The starting design is a 63-residue, two-helix minibinder set against a mostly helical face of the fructose subfamily IIA component of a PTS system from Sebaldella. The target sequence may represent a single domain.

Target: MVGIIITGHANFALGMMSAVKLVFGSPENLKIVNFGEEDSSEVLENNIKTAIHELKECDGLLCFTDIAGGTPFQVASRLSMEEAEMRVISGTNLPMLLGVLSERDDMDLHELAEYALEVGREEVKEFIFIPYDNSITYESEDGGI

Starting design: VQFFIEFFERLLERLERWLVRKVAEARAAGDDDLVEEILELAERRRRSIERHTRRAVERLRAQ

Predicted starting complex, target first:
């Protein structure tokens, strides 16, 4: 099973985890690492190393970050070259996480990283009203969940 | 709940497109053993998506 780390600025990781829990409960082998305003890059690095160590029995690691070039991305990328078999993704959206969590038992690290990117790109959508199509009736029976 | 079911259905549609492409590539190469491996993997992936869909629906309805 590929292990998952979510990290990003402020409450990015916490917010993504909150949405993931709504769908998946408490999925195994998923760790979050916040990067708060008061955190140094050294504190962040140590927290990511701790998450990596806690996931050492996994068959590789997939690290999701908020924005390319940000400190979480830079630190995770360096650690992926030095300390862990890890792939690092930026621009994370919820569909990436949901897709990965539903299929990570059936893919290796590299397949799963590419899958996450493809799902993430496909699920970025703009609402387009088409009067002769039922797409606008696309709503949940549970009032919008 | 229906919103998340539809997301998982899109994952299944993506799996079907992947399957069609990979089988076509393996057949063009004349590799019947690879075709069987691809079919078996697709079935495992389908079952995983369906299992997580069911669990997600049960969790969301219990809220």
């Amino acid at each position: 099973m590929v292990g998952i780390i979510i990290t990003g600025h402020a409450n990015f990781a916490l917010g993504m985890m909150s949405a993931v829990k709504l769908v998946f409960g408490s999925p195994e082998n998923l760790k979050i690492v916040n990067f708060g305003e008061e955190d140094s890059s050294e504190v962040l690095e140590n927290n990511i190393k701790t998450a990596i160590h806690e996931l050492k029995e996994c068959d590789g690691l997939l690290c999701f970050t908020d924005i390319a070039g940000g400190t979480p991305f830079q630190v995770a990328s360096r650690l992926s070259m030095e300390e862990a078999e890890m792939r690092v993704i930026s621009g994370t959206n919820l569909p990436m996480l949901l897709g990965v969590l539903s299929e990570r038992d059936d893919m290796d690290l590299h397949e799963l990283a590419e899958y996450a990117l493809e799902v993430g790109r496909e699920e970025v959508k703009e609402f387009i009203f088409i009067p002769y199509d039922n797409s606008i009736t696309y709503e949940s029976e549970d009032g919008g969940i | 709940v229906q919103f998340f079911i539809e997301f998982f259905e899109r994952l299944l549609e993506r799996l079907e497109r992947w399957l069609v492409r990979k089988v076509a590539e393996a057949r063009a190469a004349g590799d019947d053993d690879l075709v069987e491996e691809i079919l078996e993997l697709a079935e495992r992936r389908r079952r995983s998506i369906e299992r997580h869909t069911r669990r997600a629906v049960e969790r969301l309805r219990a809220q």

Binder helix 1 lays phenylalanines on a hydrophobic patch formed by target Val23, Phe24, Pro95, Leu98 and Val119, and extends arginines toward target Glu118, Glu122 and Glu123. Helix 2 runs from target Glu103 and Asp106, past Ser102, to the stretch from Leu22 to Gly25. All structures and outcomes here come from a prediction model, and real binding may differ. Each trial alters the best design so far and is compared with it.

## Trial 1

The binder receives Glu6→Tyr/Arg59→Tyr. Glu6 makes no lasting contact, while Arg59 lies against target Phe24 and Gly25. Predicted binding is weaker, and the starting design is retained. Tyr6 also stays off the target, Tyr59 shifts to target Leu22, and binder Arg55 gains a hydrogen bond to the Phe24 backbone. A rigid ring may follow this surface less well than a flexible arginine.

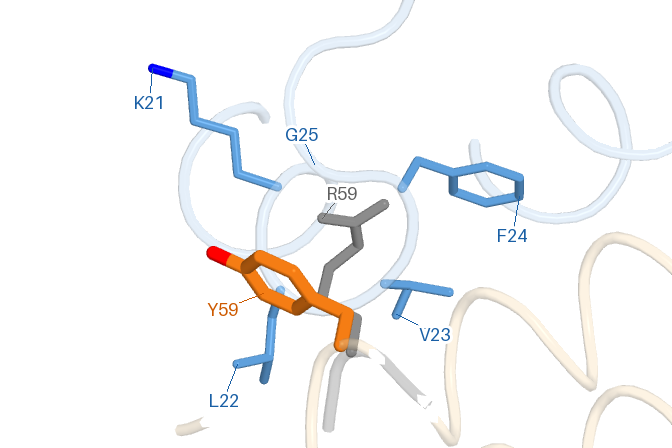
Arg59→Tyr near target Leu22, Phe24 and Gly25, with the old side chain gray, the new one orange and target residues blue. Each close-up shows one of several predicted models, with close polar atoms joined by dashes; only those that persist from model to model count as bonds in the text.

## Trial 2

Phe4→Asn/Arg45→Leu replaces a ring resting on target Val23 and Leu98, and an arginine that touches Asp106 and forms a salt bridge with Glu103. The pair is predicted to be strongly deleterious and is dropped. The model cannot place the variant reliably. Putting an amide on a hydrophobic patch and a hydrocarbon beside carboxylates could each be costly.

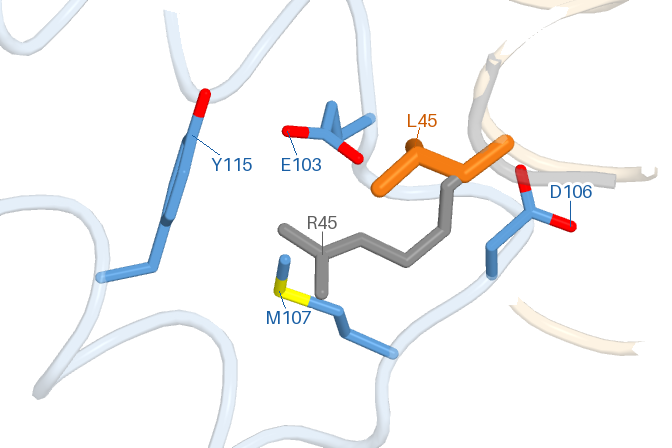
Arg45→Leu, laid onto the earlier design's pose, near target Glu103 and Asp106.

## Trial 3

In Leu11→Thr/His52→Asn, the original leucine contacts target Val119, and the histidine touches Phe24 and Ser102, hydrogen bonding to the latter's backbone. The variant is inferior by the score and is not kept. Thr11 only grazes target Glu103 and Tyr115, whereas Asn52 retains Phe24 and the backbone bond and bonds further to Ser102. Binder Arg14 trades its salt bridge with Glu118 for one with Glu123. The short reach of threonine is a plausible cause.

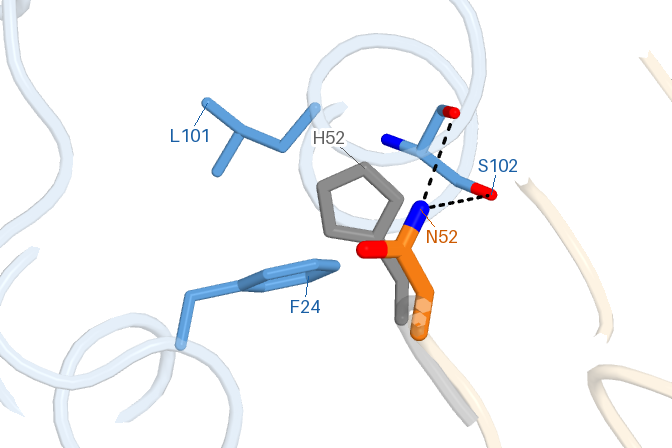
His52→Asn beside target Phe24 and Ser102.

## Trial 4

Glu6→Pro/Leu11→Ile changes a residue with no regular partner and the leucine against target Val119. The effect is predicted to be neutral, so the starting design stands. Ile11 preserves the Val119 contact, as suits a similar hydrophobic side chain, and Pro6 remains off the interface. Binder Phe3 now reaches target Leu22 and Val23 while Phe4 leaves Leu98, among other shifts that may cancel out.

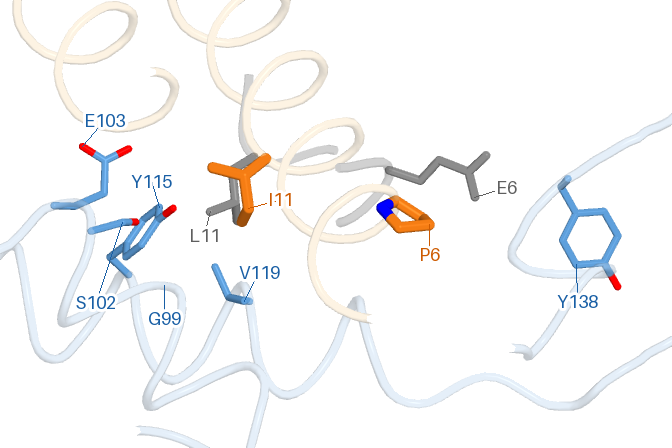
Leu11→Ile/Glu6→Pro, with target Ser102, Tyr115 and Val119 among the residues drawn.

## Trial 5

Leu41→Ile/Ile49→Phe alters helix 2, where Leu41 brushes target Asp106 and Ile49 rests against Glu103. These substitutions are predicted to destabilize the complex greatly and are discarded. No dependable binding mode emerges. Phenylalanine may be too bulky beside Glu103, although the β-branched Ile41 could also disturb the helix.

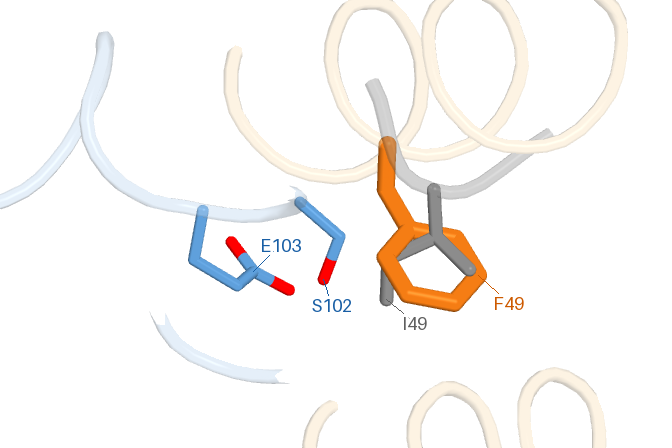
Ile49→Phe near target Ser102 and Glu103.

## Trial 6

Val1→Ile/Arg44→Tyr involves a valine whose backbone hydrogen bonds to that of target Ile145, and an arginine in marginal contact with Asp106. Predicted binding is much weaker, and neither substitution is kept. The variant's position is uncertain. Losing positive charge near an acidic surface may contribute, but these peripheral contacts do not explain so large an effect.

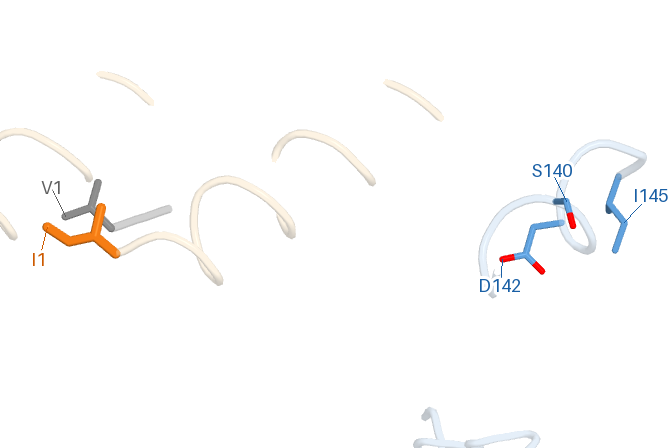
Val1→Ile near target Ser140, Asp142 and Ile145.

## Trial 7

With Arg10→Leu/Arg14→Lys, both substitutions face the target's acidic helix. Arg10 pairs with Glu123, close to the like charge of Lys125, and Arg14 lies along Tyr115 and forms salt bridges with Glu118 and Glu122. By the score, the variant is far inferior, and it is set aside. It has no reliable placement. Leucine cannot form a salt bridge, and lysine, though charged, lacks the broad guanidinium group that can span neighboring carboxylates.

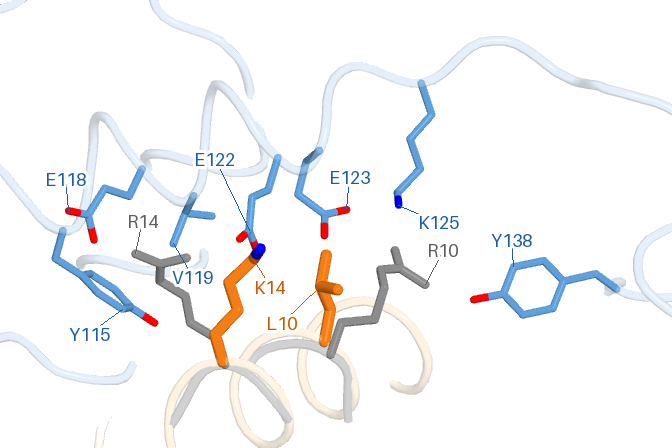
Arg10→Leu/Arg14→Lys, laid onto the earlier design's pose, near target Glu118, Glu122, Glu123 and Lys125.

## Trial 8

Gln2→Glu/Arg14→Ile replaces a glutamine that skims target Glu141 and the arginine bridging Glu118 and Glu122. A large destabilization is predicted, leaving the starting design in place. The model does not settle on an arrangement. Ile14 cannot pair with the glutamates, which probably matters more than any repulsion between binder Glu2 and target Glu141.

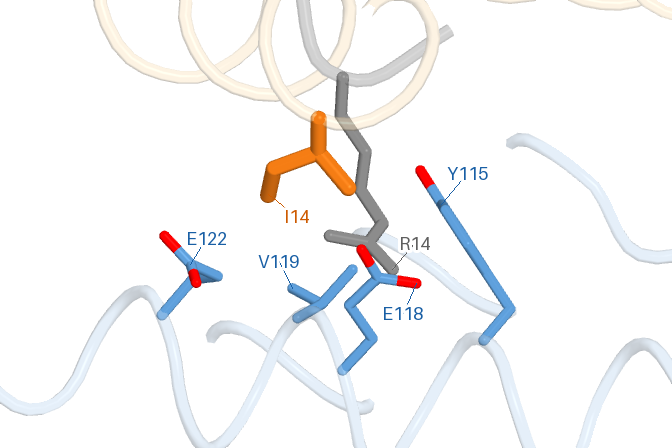
Arg14→Ile near target Tyr115, Glu118 and Glu122.

## Trial 9

Val1→Asn/Phe4→Met changes the residue bonded to the target Ile145 backbone and the ring on Val23 and Leu98. Predicted binding is essentially unchanged, and the pair is not adopted. Asn1 loses the backbone bond, and Met4 keeps only Val23. The terminal bond therefore appears dispensable, and a nonaromatic hydrophobic residue seems sufficient at position 4.

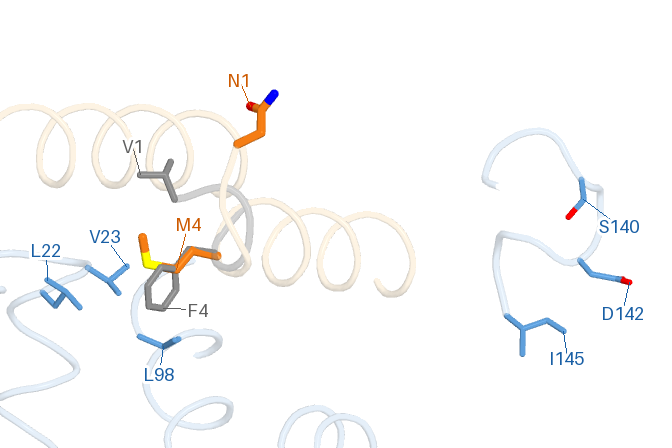
Val1→Asn/Phe4→Met with target Val23, Leu98 and Ile145.

## Trial 10

In Leu11→Gln/Ser48→His, the leucine starts against target Val119, and the serine hydrogen bonds to the Ser102 backbone. The pair is predicted to be beneficial, and the variant becomes the best design so far. Gln11 lies against target Tyr115 and hydrogen bonds to it and to Ser102, while His48 touches and bonds to Asp106. Binder Arg14 moves its salt bridge from Glu118 to Glu123, and Arg17 takes up Glu118. Both new side chains seem long enough to reach polar partners that their predecessors missed, but their contributions cannot be separated.

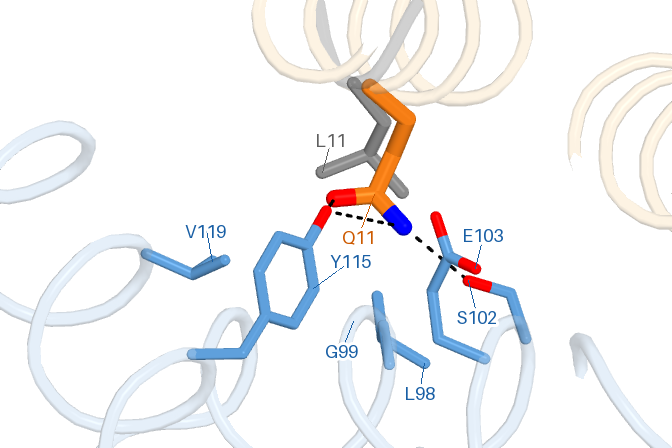
Leu11→Gln among target Ser102, Tyr115 and Val119.

## Trial 11

Phe7→Ser/Arg10→Tyr exchanges the ring nestled among target Pro95, Leu98, Val119 and Glu123, and the arginine paired with Glu123. Predicted binding becomes far weaker, so the trial 10 design is retained. The variant cannot be docked with any certainty. Serine would leave the hydrophobic patch largely uncovered, and tyrosine gives up the salt bridge, so either could be responsible.

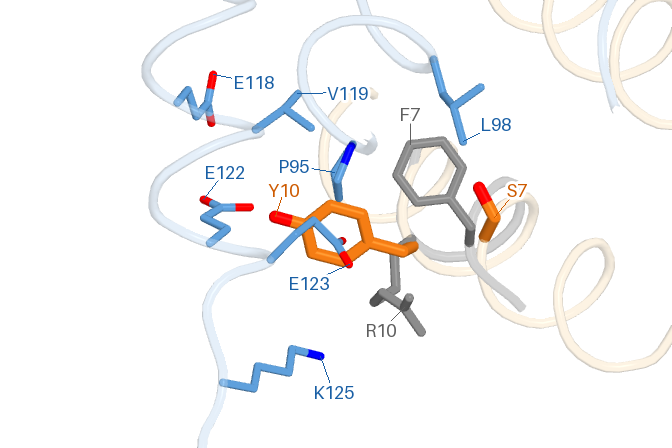
Phe7→Ser/Arg10→Tyr, laid onto the earlier design's pose, near target Pro95, Leu98, Val119 and Glu123.

## Trial 12

Leu41→Arg/Thr53→Lys changes a leucine at the fringe of target Asp106 and a threonine without a consistent partner. The variant is superior by the score, and both substitutions are carried forward. Arg41 hydrogen bonds to the Asp106 backbone and forms a salt bridge with target Glu111, while Lys53 stays off the target. The arginine's reach into this acidic edge is the likelier explanation, though an indirect effect of Lys53 is possible.

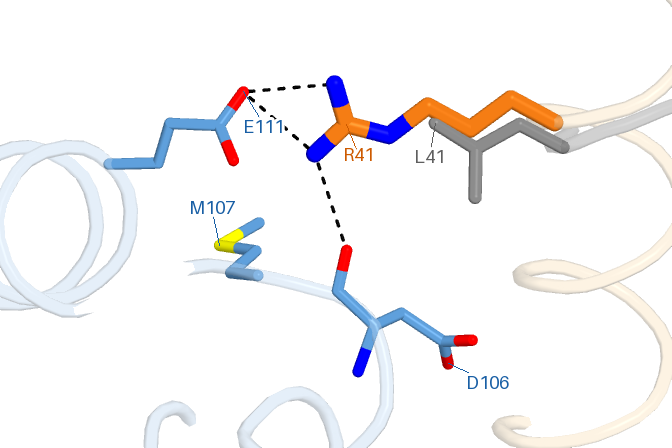
Leu41→Arg near target Asp106, Met107 and Glu111.

## Trial 13

Arg17→Lys/Arg45→Tyr replaces one arginine paired with target Glu118 and Glu122, and another that pairs with Glu103 and touches Asp106. The substitutions are predicted to be highly deleterious, and the trial 12 design remains. No trustworthy pose is found. Tyr45, like the earlier Leu45, removes the charge facing Glu103, and Lys17 may span its glutamates less well than arginine.

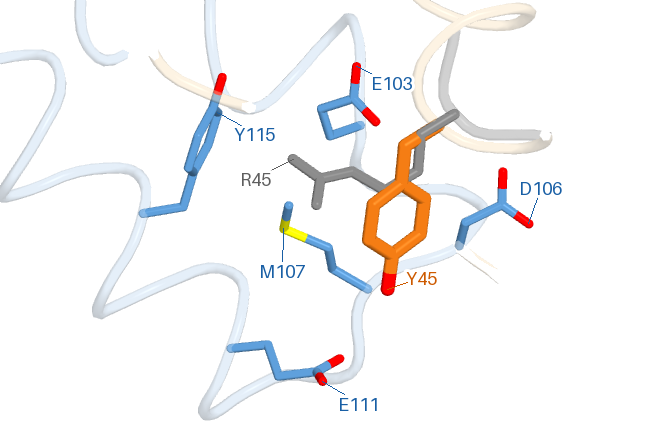
Arg45→Tyr near target Glu103 and Asp106.

## Trial 14

Phe3→Trp/Phe4→Ile alters adjacent rings, the first with no persistent contact and the second on target Val23 and Leu98. This pair is predicted to stabilize the complex and joins the best design so far. Trp3 makes only glancing contact with Val23, Ile4 keeps Val23 but not Leu98, and binder Phe8 loses target Phe24. The contacts do not explain the gain, although isoleucine, like methionine, keeps position 4 hydrophobic.

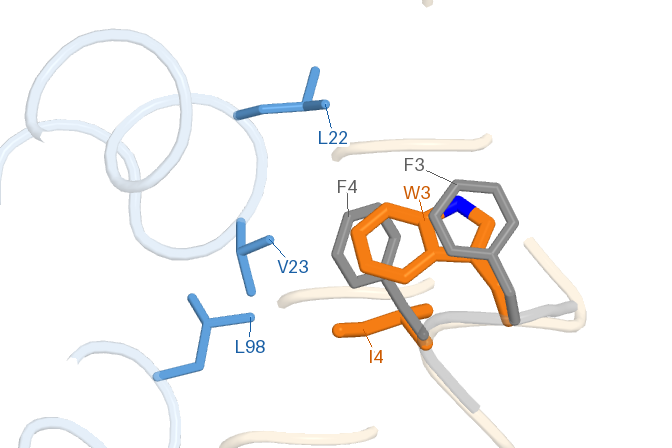
Phe3→Trp/Phe4→Ile beside target Leu22, Val23 and Leu98.

## Trial 15

In Arg45→Lys/Gln63→Leu, the arginine pairs with target Glu103 and rests on Asp106, and the terminal glutamine lightly meets Leu22. The result is far inferior by the score and is not carried forward. Lys45 nevertheless keeps both interactions and adds a hydrogen bond to the Asp106 backbone, while Leu63 settles against Leu22. These contacts leave the loss unexplained. The three replacements of Arg45 together suggest a preference for arginine beyond its charge, though each came with another substitution.

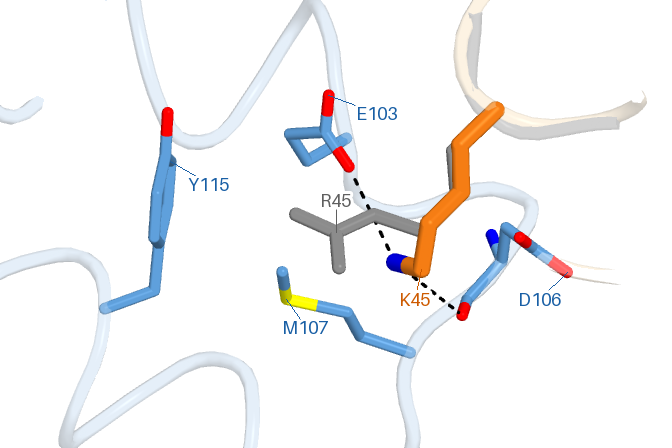
Arg45→Lys beside target Glu103 and Asp106.

## Trial 16

Before Arg14→Asp/Arg59→Asn, Arg14 lies along target Glu118 and Val119 and pairs with Glu122 and Glu123, while Arg59 covers Val23, Phe24 and Gly25. Much weaker binding is predicted, and the trial 14 design is kept. Asp14 brings negative charge close to Glu122, and Asn59 makes only a hydrogen bond to the Val23 backbone. Binder Gln11 also loses its bond to Ser102 and its packing against Tyr115. Charge reversal probably unsettles helix 1, and the shorter Asn59 may add to the loss.

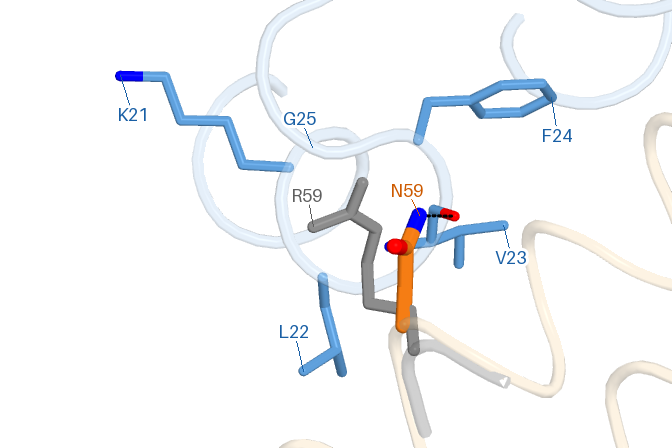
Arg59→Asn near target Val23, Phe24 and Gly25.

## Trial 17

Gln11→Tyr/Arg14→His replaces the glutamine bonded to target Ser102 and Tyr115, and the arginine paired with Glu122 and Glu123. The complex is predicted to be greatly destabilized, and the pair is dropped. Tyr11 lies against target Leu98, Gly99 and Val119 and hydrogen bonds to the Pro95 and Gly99 backbones, while binder Phe7 loses Val119. His14 touches Tyr115 and bonds to Glu118 but forms no salt bridge, and binder Arg17 loses its own with Glu118. The weakened charge network, and perhaps crowding of Phe7, seem to outweigh the new contacts.

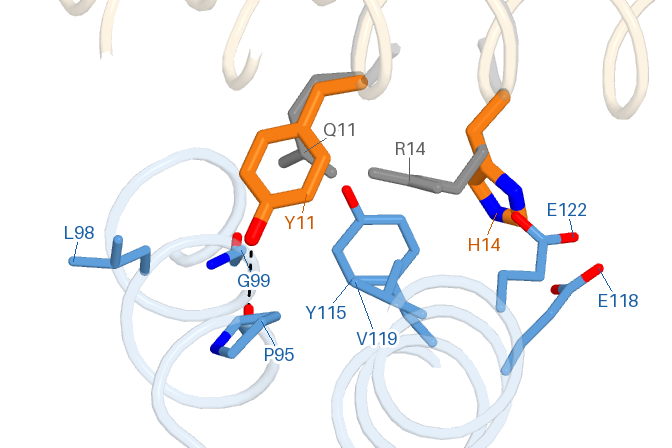
Gln11→Tyr/Arg14→His with target Pro95, Gly99, Tyr115, Glu118 and Val119.

## Final design and target preferences

The best design overall is that of trial 14, carrying Phe3→Trp/Phe4→Ile/Leu11→Gln/Leu41→Arg/Ser48→His/Thr53→Lys. It is far superior to the start by the score, and its interface is predicted with confidence.

Final design: VQWIIEFFERQLERLERWLVRKVAEARAAGDDDLVEEILERAERRRRHIERHKRRAVERLRAQ

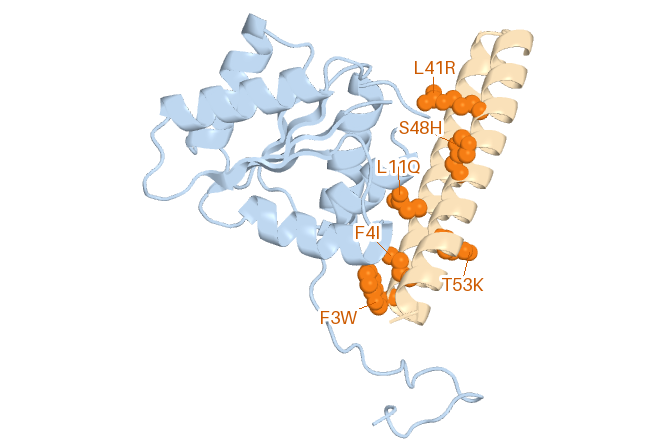
The whole final complex, with the target pale blue, the binder pale orange and side chains that differ from the start as orange spheres.

The predictions favor a hydrophobic center flanked by arginines, although paired substitutions make each positional preference an inference. Binder Phe7 covers the patch around target Pro95, Leu98 and Val119, and position 4 accepts phenylalanine, methionine or isoleucine against Val23. Arg10, Arg14 and Arg17 serve target Glu118, Glu122 and Glu123, while Arg41 and Arg45 serve Glu111 and Glu103. Polar side chains with enough reach are favored between these groups, with Gln11 bonding to target Ser102 and Tyr115, and His48 to Asp106. Binder Ile49 rests against target Glu103, and His52, Arg59 and Leu60 complete the interface along Leu22 to Gly25.

The predictions disfavor small polar residues on the hydrophobic patch, aromatic bulk at binder positions 11 and 49, and negative charge facing the glutamates. Most consistently, they disfavor replacing Arg14 or Arg45, even with lysine.